# Mutating a minibinder against human LETM2

The target is the Letm1 RBD domain of LETM2, a human mitochondrial protein. Its binding site is a largely helical surface with a hydrophobic center, bordered by loops and polar side chains.

Target sequence: KKMAVKLELAKFLQETMTEMARRNRAKMGDASTQLSSYVKQVQTGHKPSTKEIVRFSKLFEDQLALEHLDRPQLVALCKLLELQTFGTNNLLRFQLLMKLKSIKADDEIIAKEGVTALSVSELQAACRARGMRSLGLTEEQLRQQLTEWQDLHLKENVPPSLLLLSRTFYLIDVKPKPIEIPLSGEAPKTDILVELPTFTESKENMVDLAPQLKGTKD

Starting binder sequence: SQAEFFQRLLKKALKAHDRVISILKEKGTEKAFNALIKVIRLILIVLFAYPFSSPDDDDEERNEAIEEIVEELAEEAVEEAEAN

Predicted structure:
């Protein structure tokens, strides 16, 4: 019967997908063991080697793709790159993809002309466009930062999503503003953290409460 | 120091990784596999952030907030792996 044939096909497909999942788990388990061993080596005081971190990033490249990021990470990346955060997850991914392609094209131009050809304002703009710190740095620090980005992005082909996500630690350093804690006991609008994983603007809804929170903490 | 900060982050992530691996080997569920992926991502983010840190980035309040987030992400992954 046609119903019996459809059930048999569904069972075959399910079993095939189950076997493929089993093989992927074994492969992932081996790669994960290598990573764990490396982390334990780092914990003995060994400074992380950029080369090894790049190797691991490529070993897990498929799992690091934008497709696998959840909405809080997508929103954080959009905010980091000064993109709007409204819309579906697919719209956010598309905006990020387009921005990353633009950054790569710009990186290729800069690589041809040389980082040393950029003025301080151009260096600041390039770092900011890549979600990197651009204020409070010397020209040499800006140049070094951009050169390191280019080496990882163009020469080592590190997934740019990983480069950007790791930069979140540096830009989340906008100080938490405890005075911004909303009126007594109401769950802070930090529920919105799901959409704003950066602490840079974690309390943007209360910006005017303090004449800069540094002075009000005392 | 920033080095001590990153070592604490790696310790938390590695602990979750080892736990999730153990659960994955015992149960073999899709949830445990997804949890492993999340912990691997967390480890890689921390490892990549480490070599680009500077002493000027050492902010106790920010580091404490990041440490809490990493711990929460690690605990959520273990809970996901343990879910039926």

The binder has 84 residues and three helices. Helix 2 lies across the target's Leu35, Ile53, Phe60, Leu162 and Phe169, while helix 1 follows the target from Ser32 to Val42. Every structure and outcome here is computed, and none has been measured. Each mutant is built on, and compared with, the best design so far, called the incumbent.

## R19K and I45T

What happens when R19K in helix 1 joins I45T in helix 2? Predicted affinity holds steady. Neither residue at position 19 keeps a target contact. The smaller, more polar Thr45 stays against the target's Phe169 but trades Leu165 for Ser166 and Ile172, and the binder shifts its position. The starting design remains the incumbent.

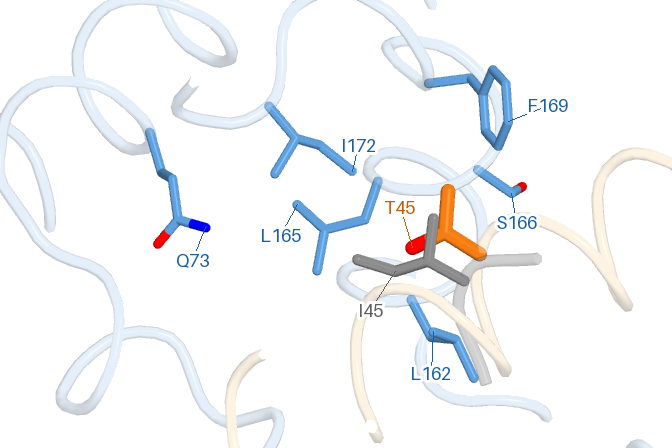
I45T near the target's Leu165, Ser166, Phe169 and Ile172, with the old side chain gray, the new one orange and target residues blue. These views use one predicted model apiece and draw its polar contacts as dashes; the text counts only contacts that most of the models share.

## K11R and P51R

How do two new arginines, K11R and P51R, fare? This mutant is expected to be a far stronger binder and becomes the incumbent. Position 11 in helix 1 only grazes the target's Gln43, before and after. Near the end of helix 2, Pro51 touched the target's Ile53; Arg51 keeps that contact, adds Pro48 and Ser49, and hydrogen-bonds to Thr50. A long side chain with a hydrogen-bonding tip plausibly suits this loop edge, although neither mutation is tested alone.

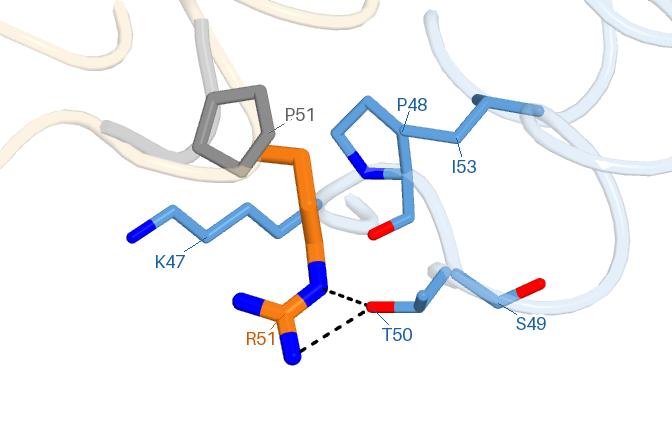
P51R beside the target's Pro48, Ser49, Thr50 and Ile53.

## H17D and L73Y

Does H17D with L73Y make a difference? The pair is predicted to be harmless, with no advantage, and is set aside. In helix 1, Asp17 replaces histidine's hydrogen bond to the target's Ser32 with one to Ser36. In helix 3, Tyr73 reaches the target's Gln73 and Lys189, where leucine had no lasting partner. Extra contacts need not raise predicted affinity.

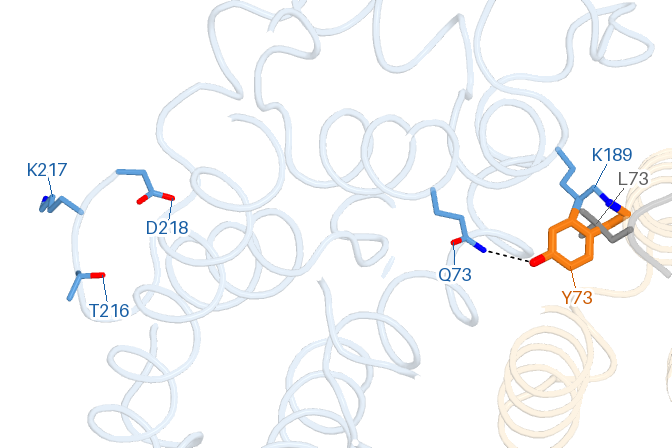
L73Y with the target's Gln73 and Lys189.

## I21M

What does I21M do in helix 1? It leaves predicted binding about the same, so the incumbent stays. Ile21 brushes the target's Ser32, and the longer methionine skims Gly29 and Thr33 too. These small or polar residues probably offer it little hydrophobic surface.

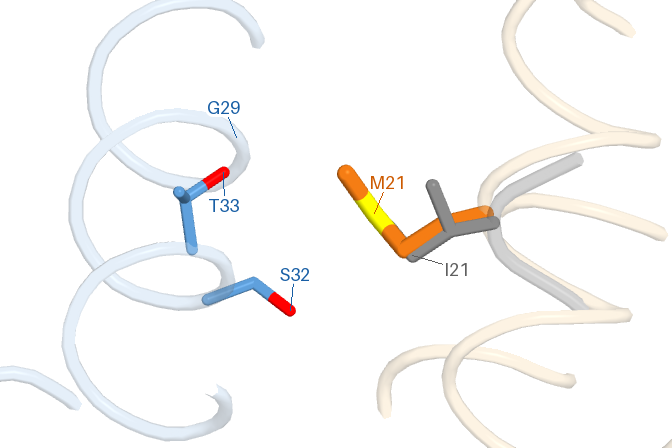
I21M next to the target's Gly29, Ser32 and Thr33.

## R11L and H17Q

How does helix 1 respond to R11L and H17Q? Predicted affinity decreases, and both are dropped. Leu11, like arginine, scarcely reaches the target's Gln43. Gln17 gives up histidine's packing against the target's Ser32 but hydrogen-bonds to its backbone and to Ser36. These contacts do not clearly explain the loss; swapping a charge for a possibly exposed leucine may contribute.

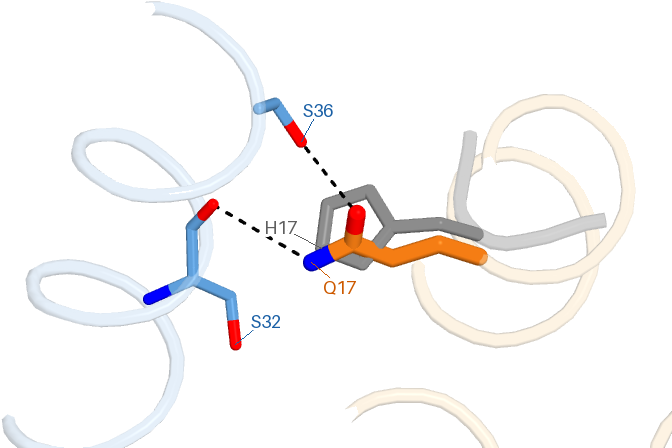
H17Q with the target's Ser32 and Ser36.

## R51K and L73Q

What comes of R51K together with L73Q? The mutant roughly matches the incumbent in silico and does not replace it. Lys51 loses arginine's contacts with the target's Pro48 and Ser49 but retains Ile53 and the hydrogen bond to Thr50, suggesting that either long, basic side chain can serve. Gln73 on the binder, like leucine, finds no consistent partner.

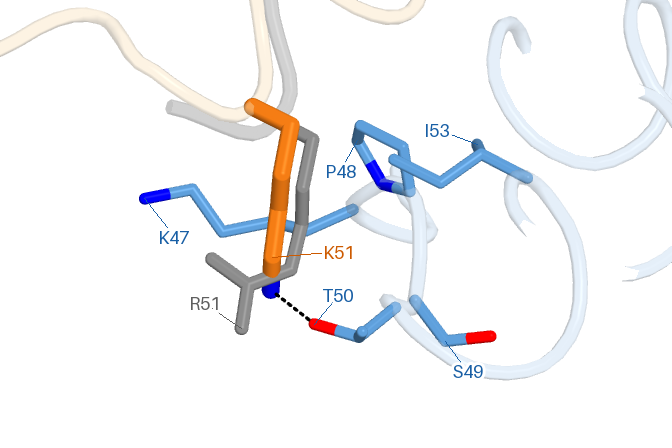
R51K among the target's Pro48, Ser49, Thr50 and Ile53.

## I21L

Does moving a side-chain branch with I21L matter? Predicted affinity is essentially unchanged. Leucine rests more fully against the target's Ser32 than isoleucine does, but as with methionine, this patch seems to offer little reward. Ile21 stays.

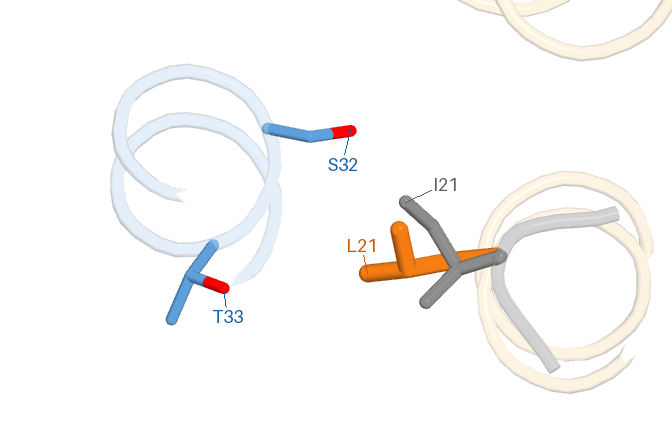
I21L beside the target's Ser32 and Thr33.

## L36K and Y50Q

What follows from L36K and Y50Q in helix 2? They are predicted to weaken binding greatly and are discarded. Tyr50 lay against the target's Val42, Lys47 and Pro48, whereas glutamine keeps only Pro48. Lys36, like leucine, lightly touches the target's Met28 and Ser32, now also Gly29, but brings a charge beside the hydrophobic center. Lost aromatic packing, the new charge or both could be responsible.

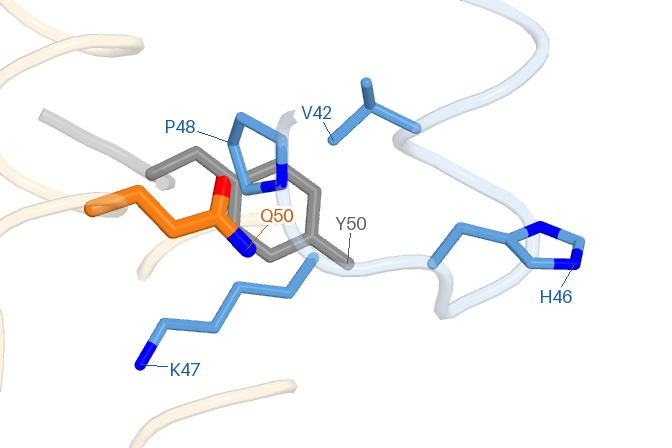
Y50Q with the target's Val42, Lys47 and Pro48.

## H17T

How does H17T perform alone? It is predicted to be harmless, though it earns no place in the incumbent. The short threonine loses histidine's packing and hydrogen bond with the target's Ser32 and finds no replacement, so that interaction appears dispensable.

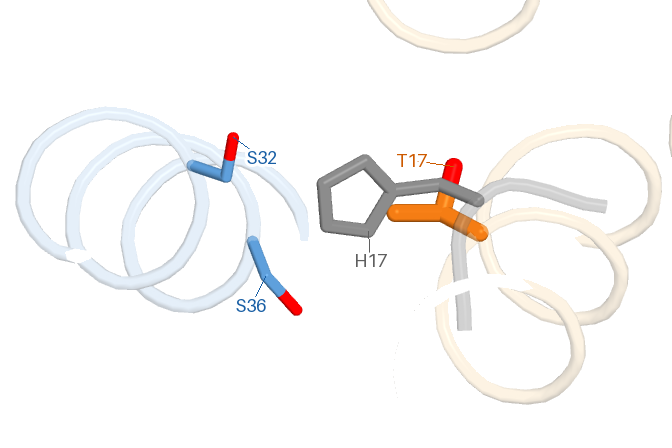
H17T near the target's Ser32 and Ser36.

## L73E

What is the effect of an acid in helix 3, L73E? Predicted affinity increases, and Glu73 is carried forward. Neither leucine nor glutamate holds a contact with the target, so the interface does not explain this result. Negative surface charge might help, which would fit the lack of gain from uncharged tyrosine and glutamine, though both came with other mutations.

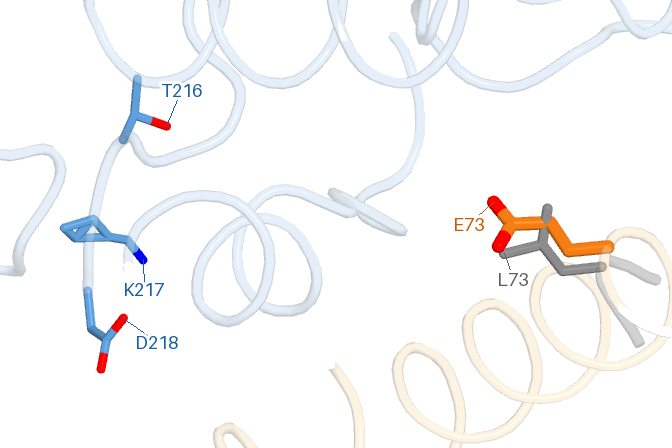
L73E with the target's Thr216, Lys217 and Asp218.

## I45M and D56E

Where do I45M and D56E leave the design? It is expected to bind about as well as the incumbent, which stays. Met45 keeps the target's Leu165 and Phe169 but lets go of Ser166. In the loop after helix 2, Glu56 meets the target's Arg133 through packing and a backbone hydrogen bond, where aspartate had no regular contact.

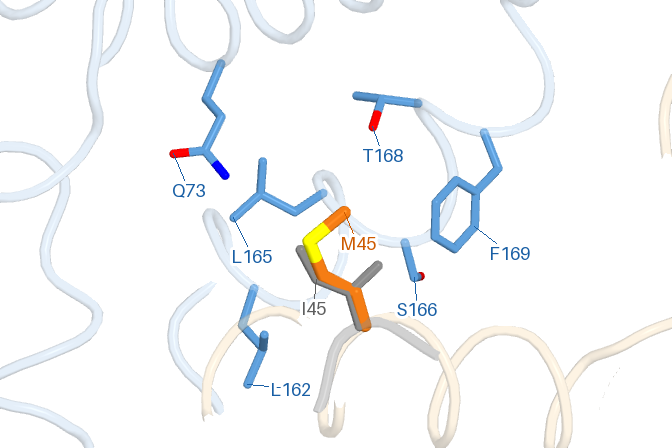
I45M near the target's Leu165, Ser166 and Phe169.

## I45M

And I45M by itself? Predicted binding again hardly moves, and Ile45 is retained. Methionine here covers the same target residues as isoleucine: Leu165, Ser166 and Phe169. This suggests that the previous pair hid no large opposing effects.

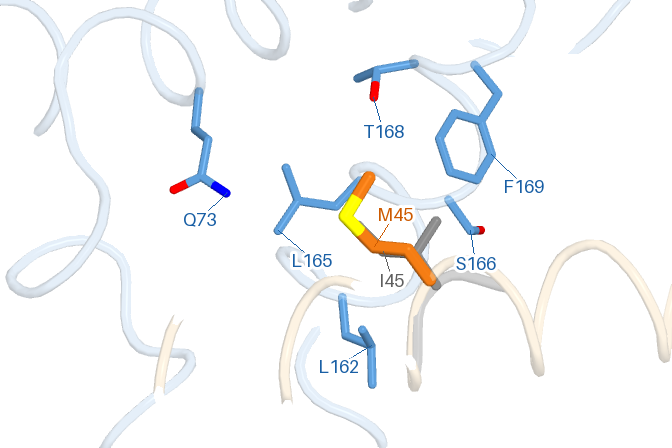
I45M with the target's Leu162, Leu165, Ser166 and Phe169.

## K38Y and F48M

How does helix 2 take K38Y and F48M? The mutant slightly outperforms the incumbent in silico and takes its place. The binder's Tyr38 grazes the target's Asp70 and Gln73, where lysine had no stable contact. Met48 keeps phenylalanine's contacts with the target's Ile53, Leu162 and Leu163, loses Ser57 and Val158, and adds Ser166. A flexible hydrophobic chain may fit this pocket more easily, but the small gain could come from either mutation.

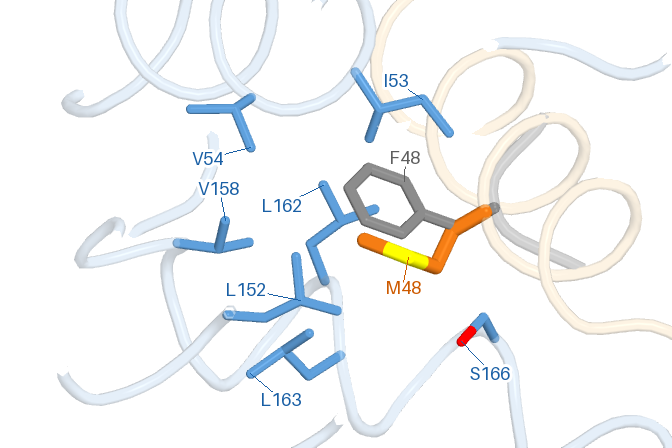
F48M among the target's Ile53, Leu162, Leu163 and Ser166.

## I43L and D57F

Do I43L and D57F shift the balance? Together they are predicted to be neutral, and neither is kept. In helix 2, Leu43 adds the target's Val39 to an existing contact with Leu35. The loop residue Phe57 keeps the target's Tyr170 and adds Arg133 and Leu137. The broader packing brings no evident benefit.

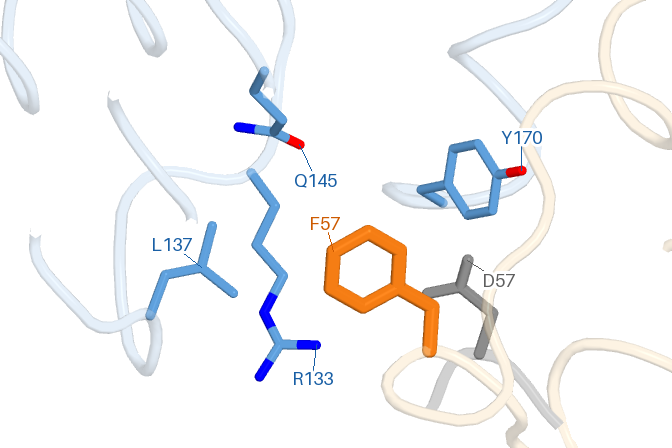
D57F beside the target's Arg133, Leu137 and Tyr170.

## T29Y and D59W

What about aromatic residues in the loops, T29Y and D59W? Predicted affinity stays level, and the incumbent stands. Tyr29 loses threonine's faint contact with the target's Arg25. Trp59 exchanges a salt bridge to the target's Lys175 for packing against Val174, Leu193 and Lys214, perhaps an even trade.

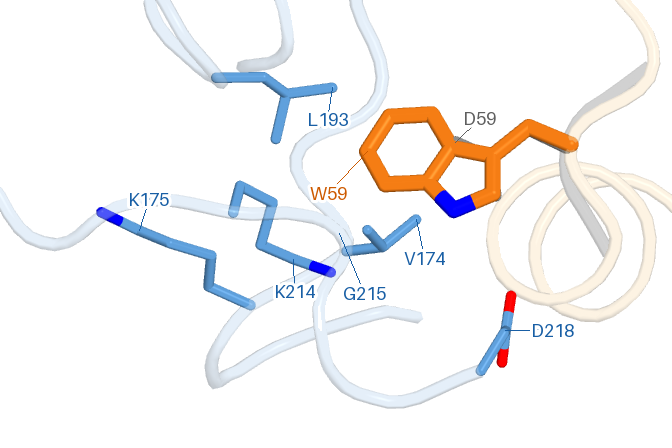
D59W with the target's Val174, Lys175, Leu193 and Lys214.

## What this target wants from a binder

The best design overall carries K11R, P51R, L73E, K38Y and F48M. It is expected to be a far stronger binder than the start, and its interface is predicted with confidence.

Its sequence: SQAEFFQRLLRKALKAHDRVISILKEKGTEKAFNALIYVIRLILIVLMAYRFSSPDDDDEERNEAIEEIVEEEAEEAVEEAEAN

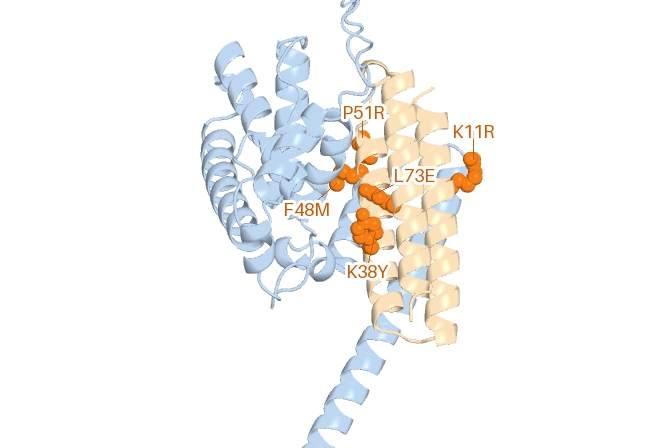
The whole complex, with the target pale blue, the binder pale orange and side chains that differ from the start as orange spheres.

The predictions favor a hydrophobic face on helix 2. The binder's Ile40, Ile43 and Leu44 cover the target's Leu35, Phe60 and Leu64, while its Ile45 and Met48 meet the target's stretch from Leu162 to Phe169. Methionine or phenylalanine suits position 48, and position 45 tolerates methionine or threonine.

Near the target's Pro48 and Thr50, the favored designs have an aromatic Tyr50 and a long, basic hydrogen-bond donor at position 51. Away from the main contacts, glutamate is preferred at binder position 73.

The combinations to avoid are a charge at binder position 36 with loss of the Tyr50 ring and, less severely, Leu11 with Gln17. Varying positions 17 and 21 alone, or adding aromatic bulk to the binder's loops, offers little predicted gain.